# Designing a minibinder against the putative restriction enzyme MjaVIP

A helical protein surface that mixes nonpolar and charged side chains poses a chemical problem: a binder must cover the nonpolar groups without stripping water from charges that it cannot pair. The site considered here belongs to MjaVIP, a putative type II restriction enzyme from Methanocaldococcus jannaschii.

Target sequence: MLHFGGFIMEINHISKILEKEREEYIRNKVEEYLKQGFSKDDAVNKANQSWRTYIGHRIQDVIYNLLKKFLKDSGLKVTTDKALNNRNLPEELDKVKRLIAINYGEYLFLPDADVIVYKVENNDIKIIAIISVKNSFRERRFETTYWKLKLKESPVTSHIKVFLATPDKDNEISYKCPNGKPKKMRIILEYELDGIYFLKEDFEETEKAKHFGKIVEDIIEISKKL

The binder has 83 residues and three helices.

Starting sequence: SEEERKILELLWEAFFLLWEALYLAEKGDYEEAIKKLEEAVKLLEEALKIAKELGNEELIKLVERLLKRVKYLIEEIKKKLEE

The two are predicted to dock like this:
């Protein structure tokens, strides 16, 4: 059994590195926008918007590379929404894409799944889990729960586990309300999703809300039951 | 700055080596884990040098904590290798 006990101890370093990366990124982007003639207020706003896009890609890449590396010995494969949107898809990935697509009458859409875990058995593909990566919840707060609900509507996709991975930068779901109750967003996300994996230490663990270091073990266990 | 970006790139690379080493150690691949951690030490020492030249106290502290952590893990894994 693969154990990442020390992995939990290292999550705090990710958060600290990301904080310093944000500071450097914002500083450089503000300078760039000021050179383009934007006011200081506009430059700061544009830099913050740019950061939200940039950090999402960074976290997704980290998670993809970690899962790909650590799940390989368990016979599990990992891909991304970016790879599935390539024009000339290999047959295997084309099949993965079709297996997670949601039918809207004449149209097929991919759920917002940043990282996809699947396995191949006797040329048959089984989707194990999709992971949505969110740095913050300022926009599209419940998008992941919507996709979970859509996947549950079909017997072909109802087995797919839907996870959220997040540093929860602004403490929007990790911290409680002043009255000690969980925030409404945390309650809904935890209820609807199969798991929330935090890239931080400062949250209350539950059966579904765990440190990110647990995600590899959980995925392997799920794959054994399929 | 370019120097700060260099430090951040070194920190990320060292951090991925750290995670890889922890994975290898969990599997019992202690010699390979130590090799990865020693690579991380080299990157962190370079990052520390640059952070000190910049005088960025927060980056210096961040790199020093990670470096201390990595060196600690090397010693712990060496103990397991001797068992």
């Amino acid at each position: 059994m693969l154990h990442f006990g020390g992995f939990i101890m290292e999550i705090n370093h990710i958060s600290k590195i990301l904080e310093k990366e944000r500071e450097e990124y914002i500083r450089n982007k503000v300078e760039e926008y000021l050179k383009q003639g934007f006011s200081k207020d506009d430059a700061v706003n544009k830099a913050n918007q740019s950061w939200r896009t940039y950090i999402g890609h960074r976290i997704q890449d980290v998670i993809y590379n970690l899962l790909k590396k650590f799940l390989k010995d368990s016979g599990l494969k990992v891909t991304t929404d970016k790879a599935l949107n390539n024009r000339n898809l290999p047959e295997e990935l084309d099949k993965v894409k079709r297996l997670i697509a949601i039918n809207y009458g004449e149209y097929l859409f991919l759920p917002d799944a940043d990282v996809i875990v699947y396995k191949v058995e006797n040329n048959d593909i089984k989707i194990i889990a999709i992971i949505s990566v969110k740095n913050s919840f300022r926009e599209r707060r419940f998008e992941t729960t919507y996709w979970k609900l859509k996947l549950k509507e079909s017997p072909v996709t109802s087995h797919i586990k839907v996870f959220l991975a997040t540093p929860d930068k602004d403490n929007e779901i990790s911290y409680k309300c002043p009255n000690g109750k969980p925030k409404k967003m945390r309650i809904i996300l935890e209820y609807e999703l199969d798991g929330i994996y935090f890239l931080k230490e400062d949250f209350e663990e539950t059966e579904k809300a765990k440190h990110f270091g647990k995600i590899v073990e959980d995925i392997i266990e799920i794959s054994k039951k399929l | 700055s370019e120097e700060e970006r260099k430090i951040l790139e070194l920190l990320w690379e060292a951090f991925f080596l750290l995670w890889e080493a922890l994975y290898l150690a969990e599997k019992g691949d202690y010699e390979e884990a130590i090799k990865k951690l020693e690579e991380a030490v080299k990157l962190l020492e370079e990052a520390l040098k640059i952070a000190k030249e910049l005088g960025n106290e927060e980056l210096i502290k961040l790199v020093e904590r990670l470096l201390k952590r990595v060196k600690y893990l090397i010693e712990e894994i060496k103990k397991k290798l001797e068992e």

All structures and binding outcomes described here come from computation rather than measurement. Each trial mutates the parent sequence, meaning the best design so far, and is compared with it. Mutations always refer to the binder.

## Trial 1: S1Y/W12I/E20D/K27R/R69K

The starting design has no reliably modelled position on the target, so its contacts are unknown. These mutations enlarge the first residue, shrink Trp12 in helix 1 and make three charge-preserving swaps.

Predicted affinity for the variant goes down, and the starting design is kept. The variant cannot be placed reliably either, so contacts offer no explanation.

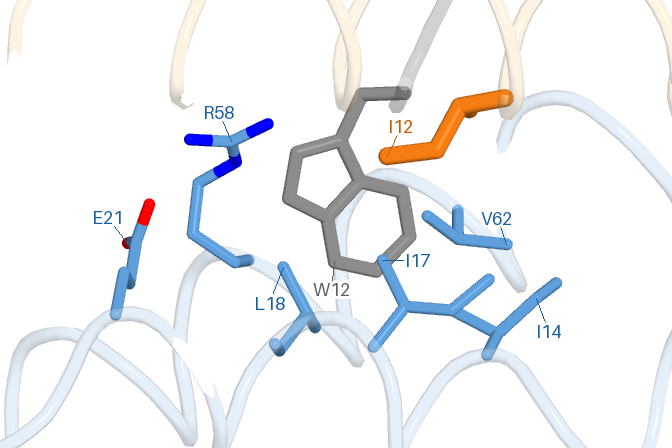
W12I is shown with the old side chain in gray, the new one in orange, and target residues including Ile14, Leu18, Glu21 and Val62 in blue. Each close-up shows one of several predicted models, with close polar atoms joined by dashes; the text counts only contacts that most of the models share.

## Trial 2: E13K/F15L/L22R/R65D/Y72E

Three mutations fall in helix 1 and two in helix 3, again without known prior contacts.

Modelled binding rises, and the variant becomes the parent sequence. The binder now has a defined position. Its Leu15 rests against target Glu10 and Ile14, while its Arg22 meets target Gly6 and Phe7 and forms a salt bridge with Glu10. Binder Asp65 grazes target His13, and binder Lys13 and Glu72 make no lasting contact. No single mutation can take the credit.

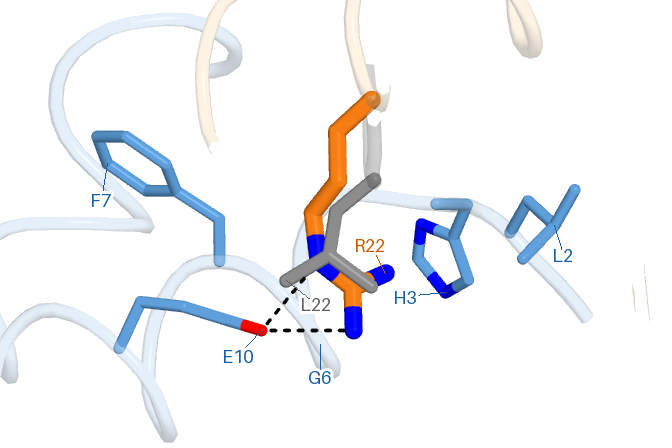
L22R is shown with target Gly6, Phe7 and Glu10.

## Trial 3: R5E

Binder Arg5, early in helix 1, forms a salt bridge with target Glu24. The mutation reverses its charge.

R5E is predicted to leave binding about unchanged and is not retained. The new glutamate lies near the like charge of target Glu24 but hydrogen-bonds to target Asn28. These effects may offset each other, or the salt bridge may contribute little.

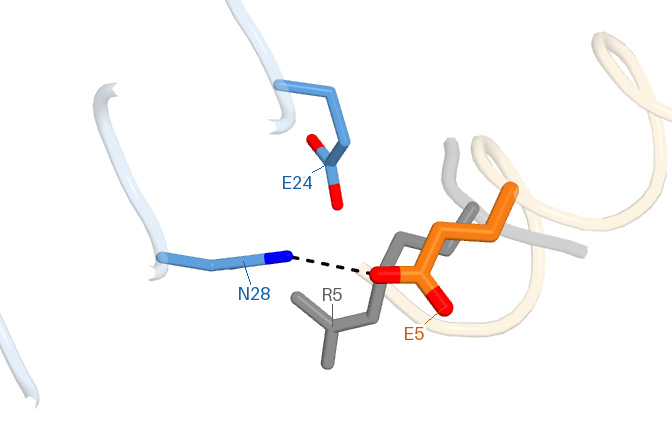
R5E is shown with target Glu24 and Asn28.

## Trial 4: R5E/E72Y

The same reversal beside target Glu24 is combined with a return to tyrosine at binder position 72, where glutamate has no persistent partner.

Put simply, the binder is expected to stick much as before, so the parent sequence stands. Binder Glu5 again bonds to target Asn28, and binder Tyr72 reaches target Phe7. Binder Trp19 loses its own contact with Phe7, so the changes may merely redistribute packing.

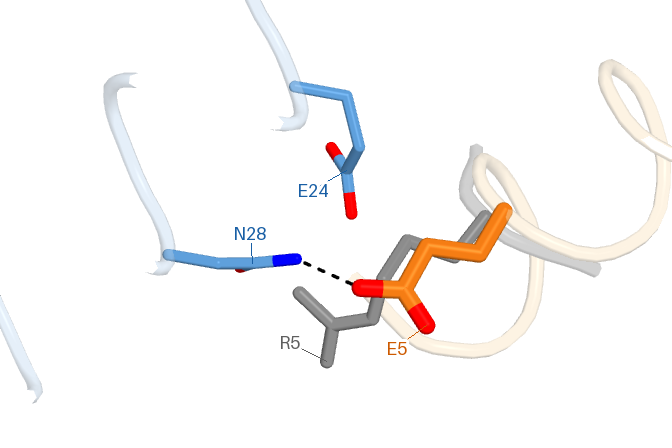
R5E appears beside target Glu24 and Asn28.

## Trial 5: L15F/R22L

Two helix 1 residues revert to their starting identities. Leu15 touches target Glu10 and Ile14, while Arg22 touches target Gly6 and Phe7 and pairs with Glu10.

Per the model, L15F/R22L probably impairs recognition of the target, and it is discarded. The binder no longer settles into a dependable position. At least one of the replaced residues apparently helps to seat this parent sequence.

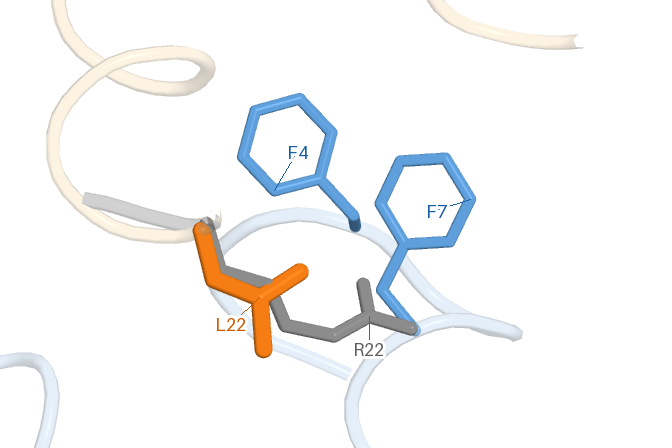
R22L is shown with target Phe4 and Phe7, with the old binder overlaid on the new pose.

## Trial 6: L8Y

Binder Leu8, in helix 1, lies against target Lys20 and Glu21.

L8Y is predicted to be strongly affinity-enhancing and is carried forward. Tyrosine keeps the same neighbours, but the binder shifts. Its Leu11 gains target Ile14 and Leu18, and its Trp12 gains target Ile55, while its Glu4 and Arg5 lose salt bridges. A ring with a polar tip plausibly suits the long, charged side chains nearby, and the benefit may also come from nonpolar packing in the shifted position.

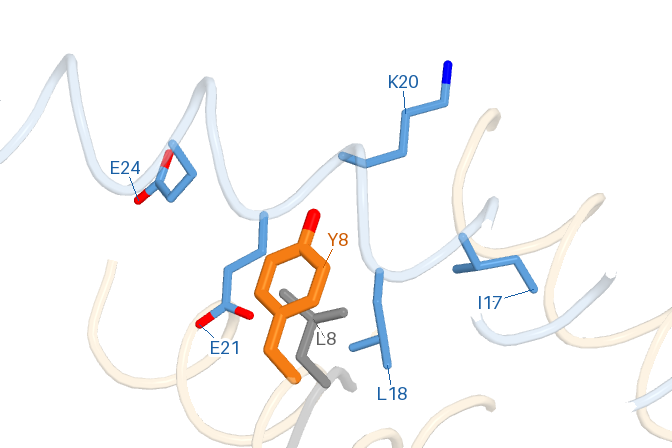
L8Y is shown with target Ile17, Leu18, Lys20, Glu21 and Glu24.

## Trial 7: Y23F/L43E/E72K

Binder Tyr23, in helix 1, contacts target Phe70 and Val216. Leu43 in helix 2 and Glu72 in helix 3 have no regular target partners.

Predicted affinity goes up, and all three mutations are kept. Phe23 retains the tyrosine's contacts and adds target Leu66, Phe212, Gly213 and Ile215. Losing the hydroxyl probably lets the ring enter this nonpolar pocket more fully, although the other mutations may contribute.

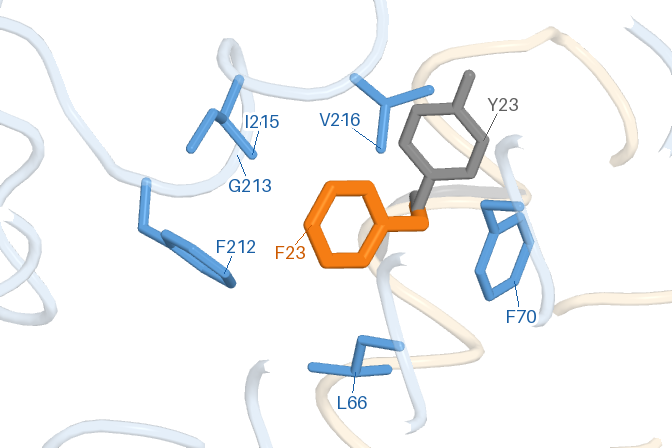
Y23F is shown with target Leu66, Phe70, Phe212 and Val216.

## Trial 8: Y8N/L73H

Binder Tyr8 lies along target Lys20, Glu21 and Glu24, while Leu73 in helix 3 covers target Gly6 and Phe7. Both become more polar.

Computed binding drops, and the parent sequence stays. Asn8 reaches only target Glu21. His73 hydrogen-bonds to target Glu10 and the Gly6 backbone but leaves Phe7. The new bonds seem not to repay the lost packing, though either mutation could be responsible.

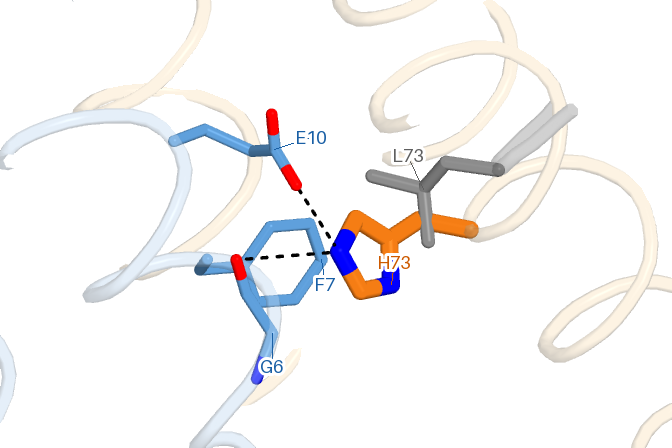
L73H is shown with target Gly6, Phe7 and Glu10.

## Trial 9: R22L/D65R

Binder Arg22 now rests on target Phe4 and Phe7, without its earlier salt bridge. Binder Asp65 hydrogen-bonds to target His13.

The pair is predicted to leave binding essentially unchanged and is not adopted. Leu22 contacts target Phe7 and Ile11, while Arg65 touches His13 without the hydrogen bond. A gain could be masking a loss, or both mutations could be neutral.

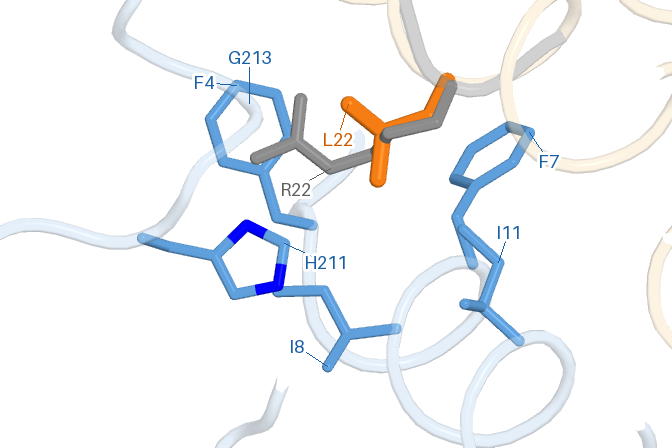
R22L is shown with target Phe4, Phe7, Ile8 and Ile11.

## Trial 10: R22L

Here the arginine against target Phe4 and Phe7 is replaced on its own.

In the model, the binder sticks about as tightly as before, so the parent sequence keeps Arg22. Leucine holds both rings and adds target Ile11, but binder Glu26 loses its salt bridge to target Lys214. These changes may balance.

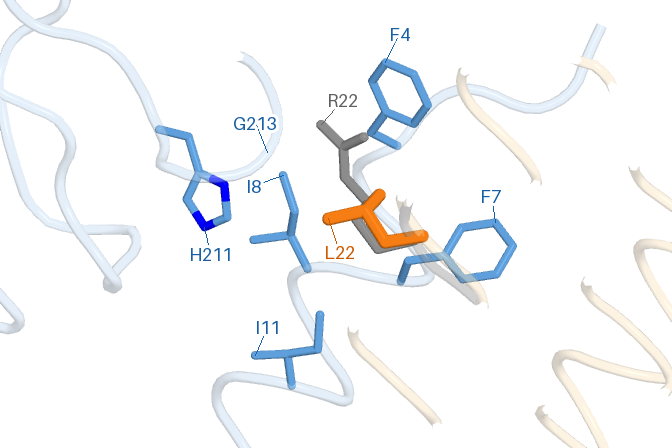
R22L appears among target Phe4, Phe7, Ile11 and His211.

## Trial 11: L15F/I50K

Binder Leu15 sits against target Ile14 and Leu18. Ile50, in helix 2, does not consistently touch the target.

Per the model, L15F/I50K probably leaves recognition intact, and the parent sequence is unchanged. Phe15 extends to target Val62, while Lys50 finds no partner. Binder Leu11 and Leu18 each lose some packing, which may cancel the larger ring's benefit.

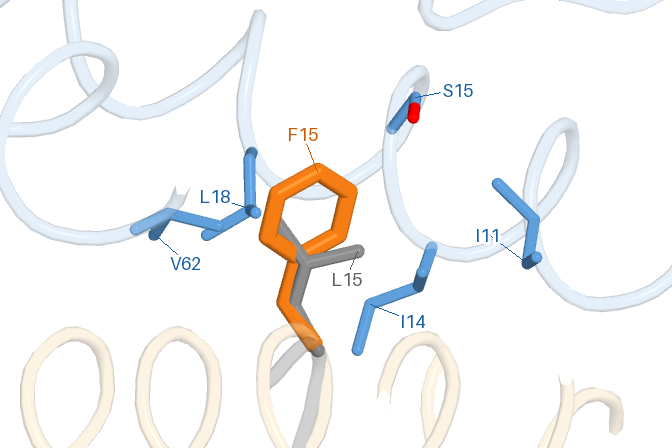
L15F is shown with target Ile14, Ser15, Leu18 and Val62.

## Trial 12: L15F/R22L/I50K

This trial combines the previous two. It replaces Leu15 beside target Ile14 and Leu18, Arg22 beside target Phe4 and Phe7, and the unengaged Ile50.

The variant is predicted to be affinity-enhancing and becomes the parent sequence. Phe15 contacts target Ile14, Ser15, Leu18 and Val62, and Leu22 contacts target Phe4, Phe7 and Ile11. Lys50 remains unengaged, while binder Lys27 gains a salt bridge to target Asp73.

Neither component helps separately, which suggests cooperative packing along helix 1. L15F/R22L was unfavorable in trial 5, so its value apparently depends on the mutations adopted since, on I50K, or on both.

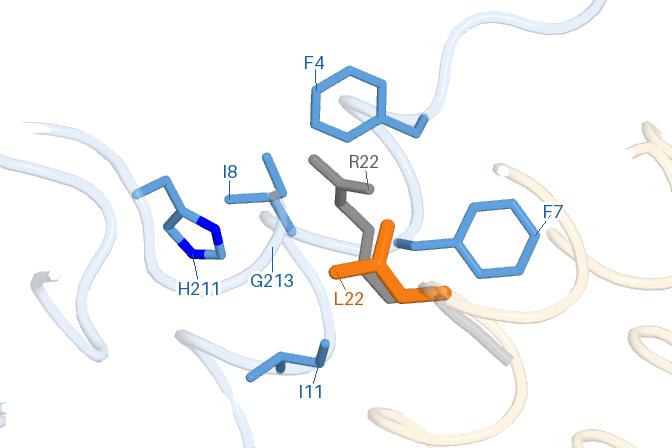
R22L is shown near target Phe4, Phe7, Ile8 and Ile11.

## Trial 13: R69Q

Binder Arg69, in helix 3, lies against target His13 and forms a salt bridge with target Glu10. Glutamine removes the charge.

Predicted affinity goes down, and Arg69 is retained. Gln69 touches target Met9, Glu10 and His13 but cannot form the ion pair, which is the likely cause.

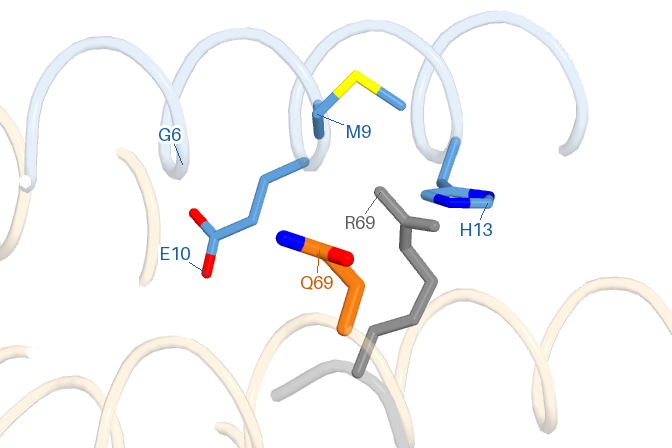
R69Q is shown with target Gly6, Met9, Glu10 and His13.

## Trial 14: W12Q/Y30I

Binder Trp12 nestles among target Leu18, Ile55, Arg58, Ile59 and Val62 and hydrogen-bonds to target Glu21. Tyr30, in helix 2, has no stable target contact.

Modelled binding drops sharply, and the variant is rejected. The binder docks differently, with Gln12 against target Phe4, Ile8 and His211 and bonded to the Gly213 backbone. Loss of the indole anchor is the probable cause, although an effect of Y30I cannot be excluded.

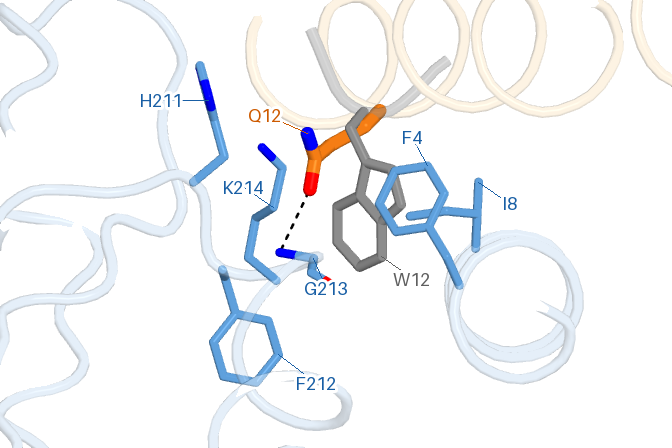
W12Q is shown with target Phe4, Ile8, His211 and Gly213, with the old binder overlaid on the new pose.

## The resulting design

The best design comes from trial 12 and is predicted to bind far better than the start, with a confidently modelled interface. Its net mutations are L8Y/E13K/Y23F/L43E/I50K/R65D/Y72K, since positions 15 and 22 have returned to their original residues.

Final sequence: SEEERKIYELLWKAFFLLWEALFLAEKGDYEEAIKKLEEAVKELEEALKKAKELGNEELIKLVEDLLKRVKKLIEEIKKKLEE

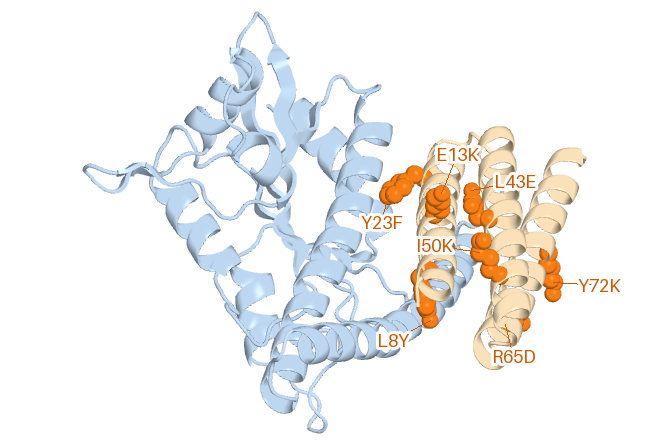
The final complex is shown with the target in pale blue, the binder in pale orange, and side chains that differ from the start as orange spheres.

## What this target wants from a binder

The predictions favor an aromatic, largely nonpolar face on binder helix 1. Tyr8 lies across target Lys20 and Glu21, Trp12 fills the pocket around target Leu18 and Ile55, and Phe23 sits among target Leu66, Phe70 and Phe212. Binder Phe16 and Trp19 add to this face but are untested. Binder Phe15 and Leu22 are favored only together and in a suitable background.

On helix 3, the predictions favor a positive residue at position 69 opposite target Glu10 and, less certainly, a nonpolar one at 73 over target Phe7. The charge at binder position 5 matters little where tested. The predictions argue against neutralizing Arg69 and, on evidence from combined mutations, against smaller polar residues at binder positions 8 and 12.